On one face of this target, a phenylalanine in a surface loop offers its aromatic ring to a binder. The target is thioredoxin, from Listeriaceae, a small redox protein that works through a pair of cysteines. The binder is an antibody Fv, whose chains are marked H: and L:; residues without a prefix belong to the target. Numbering runs sequentially along each chain shown. Every structure and outcome described here was computed by a model, and none was measured in the laboratory.

Target, thioredoxin: MTSIEIKSLEEFQNHMASEELVYVDFWKDNCPNCKMLDLSFQEFNNSAQAEKVKVLKVKLEEMGENFFFEQDIRQTPTLVLYKGGEELTRLNGFIPPNKIEEILEQNA
Starting design, VH and VL: VH: QVQLVESGGGVVQPGRSLRLSCAASGFTFSDQEMHWIRQSPGKGLEWVAIINDEGDFQYYADSVKGRFTISRDNSKNTLYLQMNSLRAEDTAVYYCAKPETDDPLENDGALVWGQGTTVTVSS VL: DIQMTQSPSTLSTSVGDRVTITCRASQSEDVYYAWYQQKPGKAPKLLIYKTSTLASGVPSRFSGSGSGTEFTLTISSLQPDDFATYYCQQSDFPITFGQGTKLEIK

The two are predicted to dock like this:
């Protein structure tokens, strides 16, 4: 899968303008469940489905608390599935690789 | 004010099973991930398992994977650990634990611990 | 997995002494560290979180510091109540702890 670190609002908006399926990983420093989500994506990358989705990494310390508030992000990690800029679903906290696959299957 | 009270420990023979419980009060249990951690003379403090707030995701230490099951009942404010195929090396004091903070954005992995319950696996 | 090594394993010391306990991680991660105090027959009690932040109710003679792979707990002037075992924790998964430092009366 393609994984991209987002550094600015403009960069985020450019990816949201795409018609592709996009996971957005809202994360921060010093976040144990964020590290678990990274491990879950490493395992998910072994799946045939990994080629169907792009992952954007959006960091609290880079993008700011106001941006997270505007996206209704109340905890980390929050994983949101978008298509064409529209939120399809979201997951919070501790997310295993089989759930990443399951959500993608349900919305692909 | 936060209270975590473990129970269900005891002395059992290898290969047997035990079920531990952790009664929680003084916080909103259903909003919190929960852990089991054990302490033994040979291995010290060892993280065992985590379960998310909704109870539908679990992760285990390699040493217990396939033998132990963490679960929760949010209507009863209770955390569980089902321990099957017990071995001598599972002998420990078992603690339940929660994040120190109630704010999920501030959760840095620091823990508040229960009183512990002792499991002894011995012939 | 990140392995945590504490030193010393045991420290004999006197009331009033300055005590430093060191914890070393096997690899550097961008995570905070926690420190716990444990007395015999009791659960660990949180002393320090976020590497250097004092937990509520913990005396100011305790402090934490460090970065990278080396982290310290310092007691500036040891009191009788401080004789206990101390553990560090790293919070990346799987969570791991140091093997402990027992602080004993000289």
């Amino acid at each position: 899968m393609t994984s991209i670190e987002i550094k600015s609002l403009e960069e985020f908006q450019n990816h949201m303008a795409s018609e592709e399926l996009v996971y957005v990983d809202f994360w921060k420093d010093n976040c144990p469940n964020c590290k678990m989500l990274d491990l879950s994506f490493q395992e998910f990358n072994n799946s045939a489905q990994a080629e169907k989705v792009k992952v954007l990494k959006v960091k609290l310390e880079e993008m700011g608390e106001n941006f997270f508030f505007e996206q209704d992000i109340r905890q980390t990690p929050t994983l949101v599935l978008y298509k064409g800029g529209e939120e399809l679903t979201r997951l919070n906290g501790f997310i295993p690789p089989n759930k990443i696959e399951e959500i993608l299957e349900q919305n692909a | 004010q936060v209270q975590l009270v473990e129970s269900g420990g005891g002395v059992v023979q290898p290969g047997r099973s035990l079920r531990l419980s952790c009664a929680a009060s003084g916080f909103t249990f259903s909003d919190q991930e929960m852990h089991w951690i054990r302490q033994s003379p040979g291995k010290g403090l060892e993280w065992v398992a985590i379960i998310n707030d909704e109870g539908d995701f679990q992760y285990y230490a390699d040493s217990v994977k396939g033998r132990f099951t963490i679960s929760r009942d949010n209507s009863k404010n209770t955390l569980y650990l089902q321990m099957n195929s017990l071995r001598a090396e599972d002998t420990a004091v078992y603690y339940c634990a929660k994040p120190e903070t109630d704010d999920p954005l501030e959760n840095d992995g620091a823990l508040v611990w229960g009183q512990g319950t002792t499991v002894t696996v011995s012939s | 997995d990140i392995q945590m090594t504490q030193s010393p394993s045991t420290l004999s010391t006197s009331v009033g002494d300055r005590v430093t306990i060191t914890c070393r991680a096997s690899q550097s991660e961008d995570v905070y560290y926690a420190w716990y105090q444990q007395k015999p027959g009791k659960a660990p009690k949180l002393l320090i979180y976020k590497t250097s932040t004092l937990a509520s109710g913990v005396p100011s003679r305790f402090s934490g510091s460090g970065s990278g792979t080396e982290f310290t707990l310092t007691i500036s002037s040891l009191q009788p109540d401080d004789f206990a075992t101390y553990y560090c924790q790293q919070s990346d998964f799987p969570i791991t702890f140091g093997q402990g430092t027992k602080l004993e009366i000289k």

The phenylalanine is F94. In the starting model it lay against H:N52 and H:F57, both in CDR-H2, and H:F57 also reached P96. Nearby, H:E33 hydrogen-bonded to N33. The CDR-H3 residues H:P104 and H:L105 covered Q75, with H:L105 also touching R74. On the light chain, L:F93 sat against P32 and M36, L:D92 lay on K35, and L:Y32 met N30. L:D30 was poorly matched, with its negative charge close to that of D29.

**Mutant 1: H:P104G**

This substitution replaced a CDR-H3 proline that rested on Q75. It was H:P104G that was evaluated, and the resulting binder was predicted to be a far tighter binder of the target than the template. It became the new template. The glycine formed a backbone-to-backbone hydrogen bond with T76, H:L105 extended onto F69, and L:D92 gained a salt bridge with K35. A likely reason is that glycine, more flexible than proline, let the loop settle closer to the target.

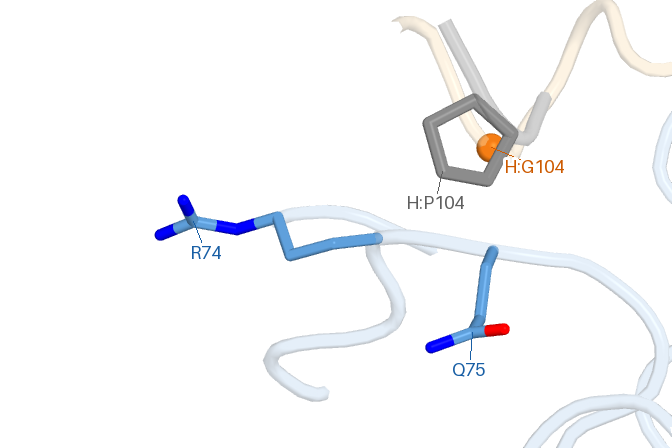
Close-up of H:P104G, with the old side chain in gray, the new one in orange, and target residues R74 and Q75 in blue. The close-ups each come from a single predicted structure, whose polar contacts are dashed; only those that persist from model to model count as bonds in the text.

**Mutant 2: H:D56A, H:D108I and L:F93I**

Three substitutions were made together. H:D56 in CDR-H2 made slight contact with K99, H:D108 in CDR-H3 grazed N30 and P32, and L:F93 in CDR-L3 lay against P32 and M36. The set was evaluated for its effect on binding to the target, and the predicted call was strongly unfavorable, so the template stood. The model gave no dependable placement for the mutant, and its new contacts cannot be read. Loss of an acidic side chain near the positive K99 may have contributed, but the three effects cannot be separated.

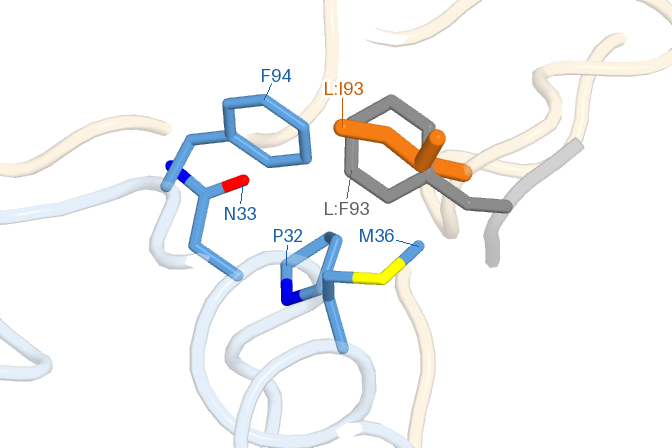
Close-up of L:F93I, laid onto the earlier design's pose, with target residues P32, N33, M36 and F94.

**Mutant 3: H:Q58I**

H:Q58, in CDR-H2, only brushed F94. Applied to the template, H:Q58I was predicted to be severely detrimental to binding the target, and it was not carried forward. The isoleucine made no lasting contact with the target, although neighboring H:F57 now touched I95. Exchanging a polar side chain for a greasy one may have disturbed CDR-H2, but the contacts alone do not explain so large a drop.

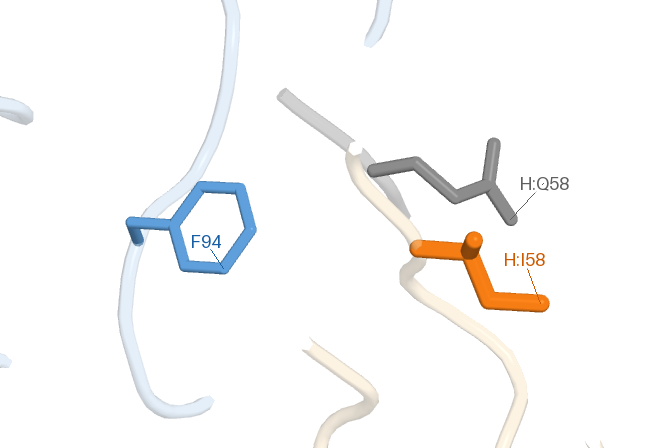
Close-up of H:Q58I, with target residue F94.

**Mutant 4: H:L105D, L:D92Y and L:F93M**

The three residues replaced here all had substantial contacts. H:L105 lay across F69, R74 and Q75, L:D92 held a salt bridge with K35, and L:F93 covered P32 and M36. It was this combination that was evaluated, and the resulting binder was predicted to be a far looser binder of the target than the template, which was kept. No reliable arrangement emerged from the model. An acid in place of a greasy leucine beside F69 is a plausible contributor, though the other two substitutions may have mattered as much.

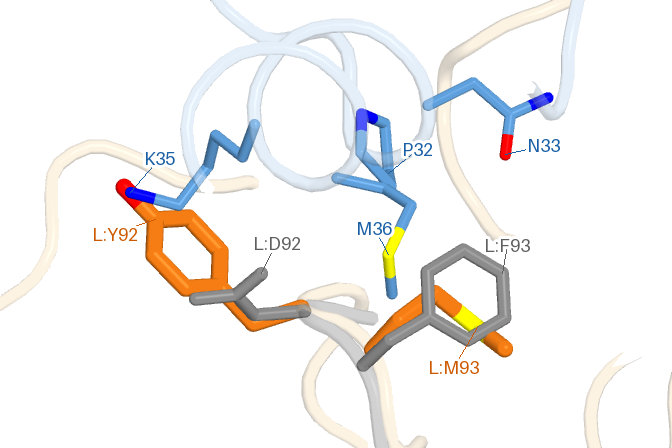
Close-up of L:F93M and L:D92Y, laid onto the earlier design's pose, with target residues P32, N33, K35 and M36.

**Mutant 5: H:E106G**

H:E106, in CDR-H3, had no lasting contact with the target. H:E106G was evaluated for its effect on binding to the target, and the predicted call was strongly unfavorable; the template was unchanged. The new glycine touched K28 and T76 only lightly. Elsewhere, H:E33 reached F94, H:N52 reached P96, and H:E54 formed a salt bridge with K99. Against these gains, H:Y59 left M36, L:F93 left P32, and H:G104 lost its hydrogen bond with T76. A second glycine so close to H:G104 may have made the loop too flexible.

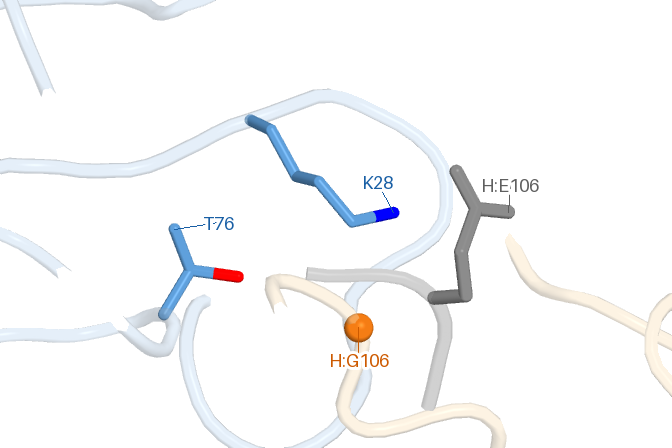
Close-up of H:E106G, with target residues K28 and T76.

**Mutant 6: H:L105M**

This mutant tested H:L105 alone, which in the template lay on F69, R74 and Q75. Applied to the template, H:L105M was predicted to be severely detrimental to binding the target, and it was set aside. Methionine kept only a slight contact, with K28. H:G104 lost its bond to T76, H:Y59 its contact with M36, and L:D92 its salt bridge with K35. New contacts from H:F57 to P97 and L:D30 to D29, and a salt bridge from H:E54 to K99, did not compensate. Both side chains are greasy, so the compact shape of leucine probably mattered here, not merely its character.

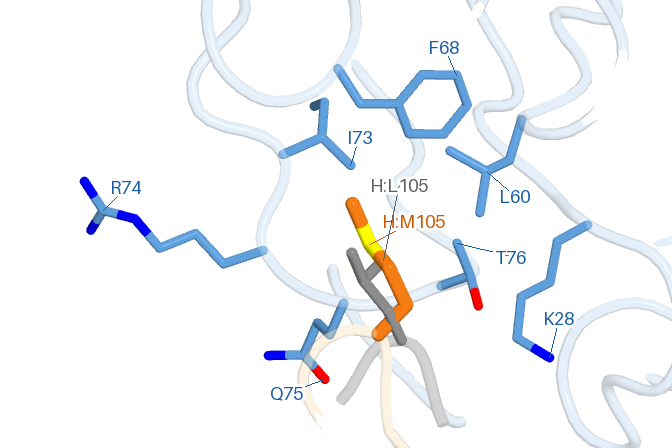
Close-up of H:L105M, with target residues K28, L60, F68, I73, R74, Q75 and T76.

**Mutant 7: H:F57S**

The large aromatic ring of H:F57 lay on F94, P96 and K99. It was H:F57S that was evaluated, and the resulting binder was predicted to be a tighter binder of the target than the template. It was carried forward. Serine still touched F94 and hydrogen-bonded to its backbone. Nearby, H:N52 hydrogen-bonded to the backbone of N92, and H:D53 to Q75 and N92. A small polar side chain probably suited this spot by reaching the target's backbone while leaving room for its neighbors.

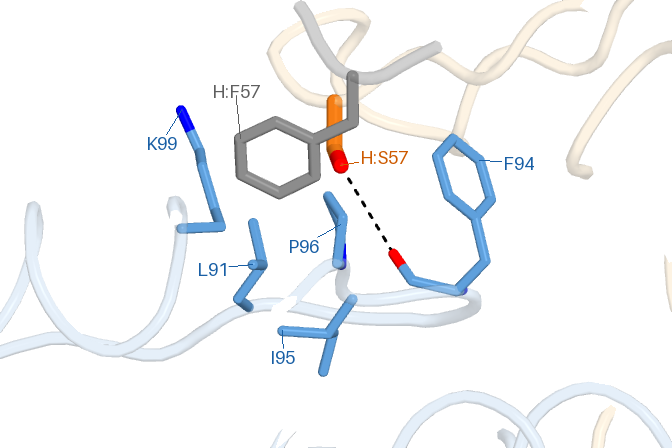
Close-up of H:F57S, with target residues L91, F94, I95, P96 and K99.

**Mutant 8: H:I50V and H:G109F**

H:I50, in CDR-H2, lay against F94, while H:G109, in CDR-H3, had no lasting contact. The pair was evaluated for its effect on binding to the target, and the predicted call was strongly unfavorable, leaving the template in place. H:F109 covered P32 and N33, H:S57 touched P96, and H:N107 hydrogen-bonded to the backbone of T76. However, H:V50 lost F94, and the hydrogen bonds of H:N52 and H:D53 to N92 and Q75 disappeared. The bulk of phenylalanine may have shifted the binder, but the shorter valine could also have contributed.

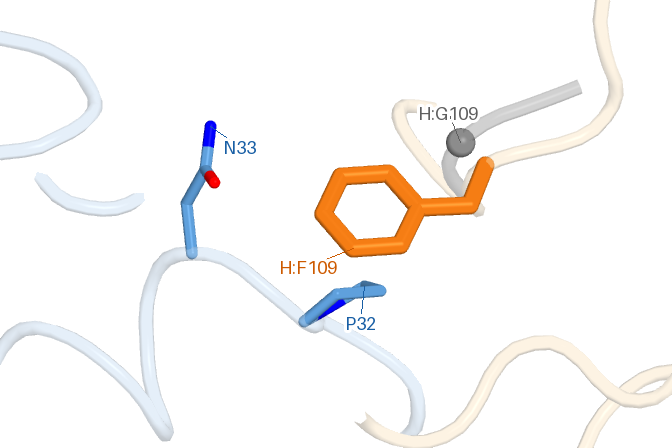
Close-up of H:G109F, with target residues P32 and N33.

**Mutant 9: H:I50V, H:N52V and L:S91W**

H:I50 again became valine, now with two other substitutions. In the template, H:I50 touched F94, H:N52 hydrogen-bonded to the backbone of N92, and L:S91 in CDR-L3 lay on P32. Applied together to the template, they were predicted to be severely detrimental to binding the target, and none was kept. The model did not settle on a trustworthy complex. Valine cannot replace the side-chain hydrogen bond of asparagine, which may be part of the reason, but no single substitution can be blamed.

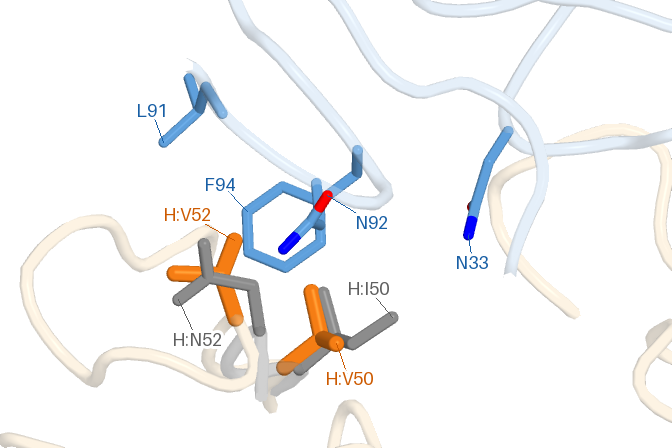
Close-up of H:N52V and H:I50V, laid onto the earlier design's pose, with target residues N33, L91, N92 and F94.

**Mutant 10: H:Y59F, L:E29I and L:F93L**

H:Y59, in CDR-H2, lay on M36 and F94. L:E29 in CDR-L1 skimmed K35, and L:F93 rested on M36. It was this trio that was evaluated, and the resulting binder was predicted to be a tighter binder of the target than the template, which it replaced. H:F59 kept both of its partners, L:I29 made no lasting contact, and L:L93 touched F94 as well as M36. H:D56 also met L91. The smaller leucine may have fitted better between M36 and F94, though the gain belongs to the set.

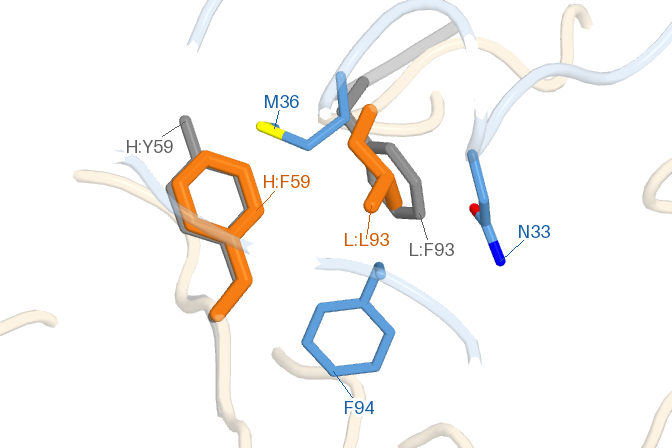
Close-up of L:F93L and H:Y59F, with target residues N33, M36 and F94.

**Mutant 11: H:G104P and L:D92E**

One substitution restored the original proline at H:104, where glycine now had only light contact with R74, Q75 and T76. The other lengthened L:D92, which lay on K35 and held a salt bridge with it. The pair was evaluated for its effect on binding to the target, and the predicted call was favorable; both substitutions entered the template. H:P104 rested on Q75, L:E92 stayed against K35, and H:F59 gained P96. H:D53 lost its contacts with N92, and H:D56 lost L91. Proline's stiffness may have suited the loop in this altered setting, but the glutamate could equally account for the gain.

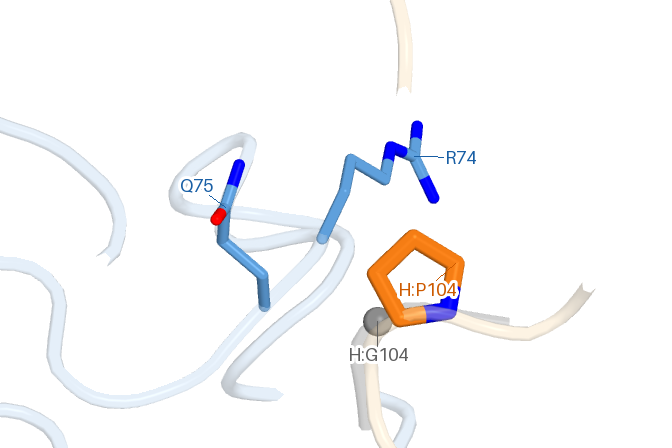
Close-up of H:G104P, with target residues R74 and Q75.

**Mutant 12: H:E54K**

H:E54, in CDR-H2, made only slight contact with N92. Applied to the template, H:E54K was predicted to be neutral for binding the target, and the template was retained. Lysine touched N92 just as lightly, while H:D53 regained a hydrogen bond to N92. Reversing the charge probably mattered little because this side chain had no strong partner.

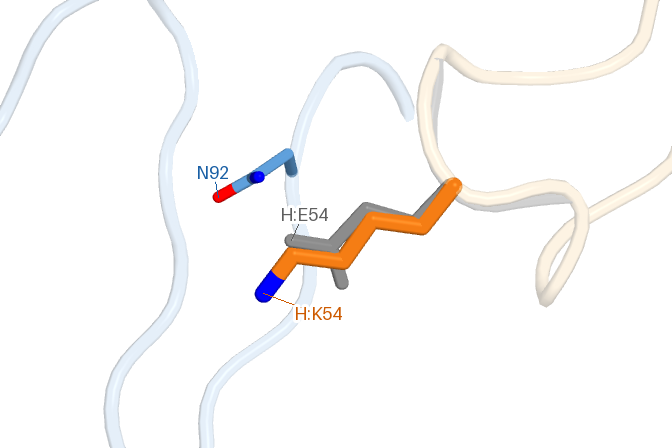
Close-up of H:E54K, with target residue N92.

**Mutant 13: H:S57W and H:N107L**

H:S57 touched L91 and F94 and hydrogen-bonded to the backbone of F94. H:N107, in CDR-H3, lightly met N30 and P32. It was this pair that was evaluated, and the resulting binder was predicted to be a far looser binder of the target than the template, which remained. The modelled complex was too uncertain for its contacts to be read. Tryptophan is much larger than serine and may have crowded the site, but the share due to H:N107L is unknown.

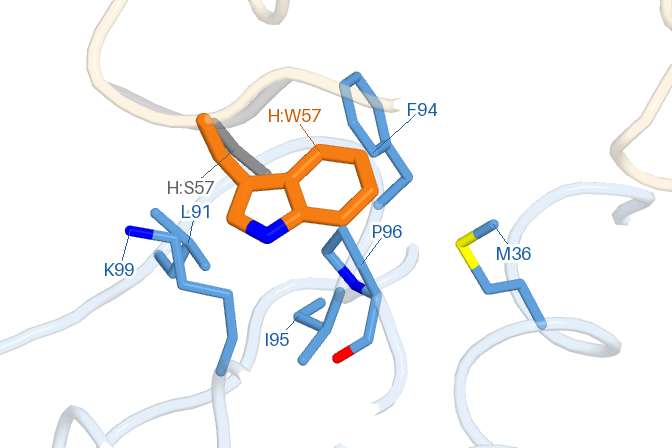
Close-up of H:S57W, laid onto the earlier design's pose, with target residues M36, L91, F94, I95, P96 and K99.

**Mutant 14: L:L93F**

This single substitution returned phenylalanine to L:93, where leucine touched M36 and F94. L:L93F was evaluated for its effect on binding to the target, and the predicted call was strongly unfavorable, so leucine stayed. Phenylalanine touched the same two residues, and the listed contacts do not explain the drop. Its greater bulk may have fitted poorly in the template's current surroundings.

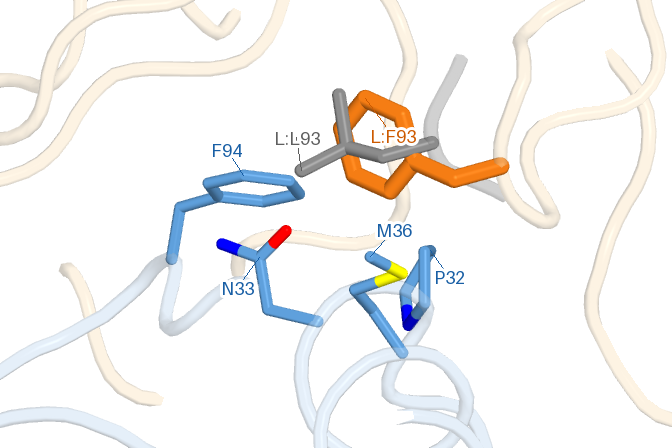
Close-up of L:L93F, with target residues P32, N33, M36 and F94.

**Mutant 15: H:S57N**

H:S57 was changed again, this time to another polar residue. The serine touched L91 and F94 and hydrogen-bonded to the backbone of F94. Applied to the template, H:S57N was predicted to be detrimental to binding the target, and it was not adopted. Asparagine kept the hydrogen bond and the contact with F94 but not the one with L91. H:N52 lost its bond to the backbone of N92, and H:D56 lost a hydrogen bond from its own backbone to K99. The larger side chain probably displaced its neighbors.

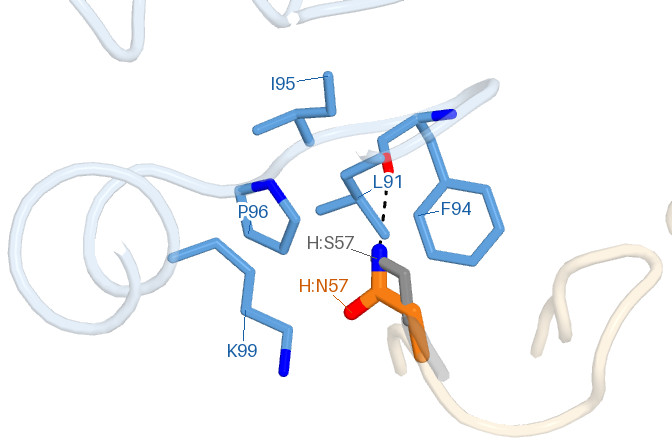
Close-up of H:S57N, with target residues L91, F94, I95, P96 and K99.

**Mutant 16: H:D108L, L:D30R and L:L93F**

H:D108 lightly touched N30 and P32, L:D30 now held a salt bridge with K35, and L:L93 lay on M36 and F94. It was this trio that was evaluated, and the resulting binder was predicted to be a far looser binder of the target than the template, which was kept. H:L108 lay on N30, H:L105 moved from F69 to T76, and L:F93 kept its partners. H:N52 and H:S57 both lost F94. L:R30 placed a positive charge near K35, a likely source of repulsion, but L:L93F had already been unfavorable alone.

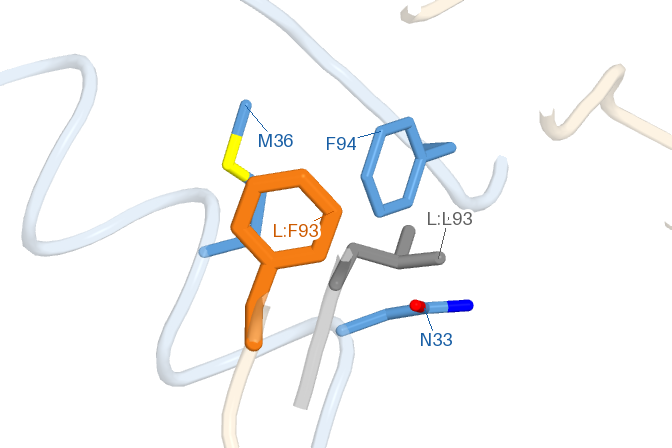
Close-up of L:L93F, with target residues N33, M36 and F94.

**The best design**

The best predicted design was mutant 11. Relative to the start, it carried H:F57S, H:Y59F, L:E29I, L:D92E and L:F93L, with proline again at H:104. It was predicted to bind far more tightly than the starting design.

Best design, VH and VL: VH: QVQLVESGGGVVQPGRSLRLSCAASGFTFSDQEMHWIRQSPGKGLEWVAIINDEGDSQFYADSVKGRFTISRDNSKNTLYLQMNSLRAEDTAVYYCAKPETDDPLENDGALVWGQGTTVTVSS VL: DIQMTQSPSTLSTSVGDRVTITCRASQSIDVYYAWYQQKPGKAPKLLIYKTSTLASGVPSRFSGSGSGTEFTLTISSLQPDDFATYYCQQSELPITFGQGTKLEIK

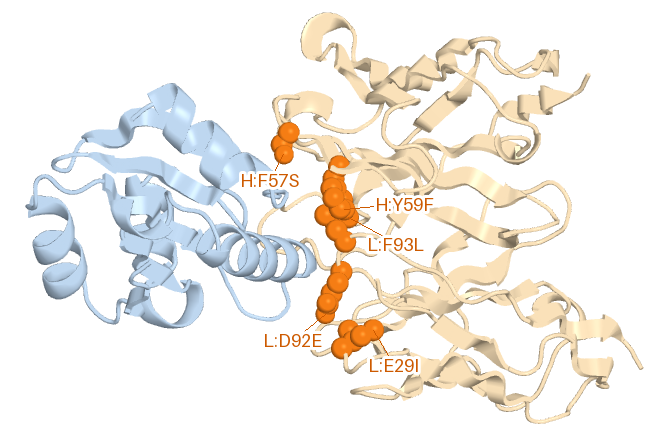
The whole final complex, with the target in pale blue, the binder in pale orange, and the side chains that differ from the start as orange spheres.

**What this target wants from a binder**

The predictions favored a closely fitted CDR-H2 around F94. At H:57 they favored a small polar residue: serine surpassed phenylalanine and asparagine in single substitutions, and tryptophan failed in a pair. H:I50 and H:N52 are best kept, since valine appeared at these positions only in unfavorable sets. Phenylalanine at H:59 kept the contacts with M36 and F94, though its own effect was never isolated. H:Q58 also deserves caution, while H:54 tolerated either charge.

In CDR-H3, leucine at H:105 was favored for covering F69, R74 and Q75; methionine failed alone and aspartate failed in a set. H:E106 should not become glycine, even though it had no lasting contact itself. H:104 depended on context: glycine helped early, and proline later accompanied a gain.

On the light chain, leucine was favored over phenylalanine at L:93 in the final setting. Acidic residues at L:30 and L:92 suited the positive K35, although the evidence against arginine and tyrosine there came only from combined substitutions. Overall, the predictions favored compact greasy contacts near F94, M36 and F69, small polar groups that reach the target's backbone, and negative charge facing K35. They gave reason to avoid added bulk at H:57 and L:93 and positive charge near K35.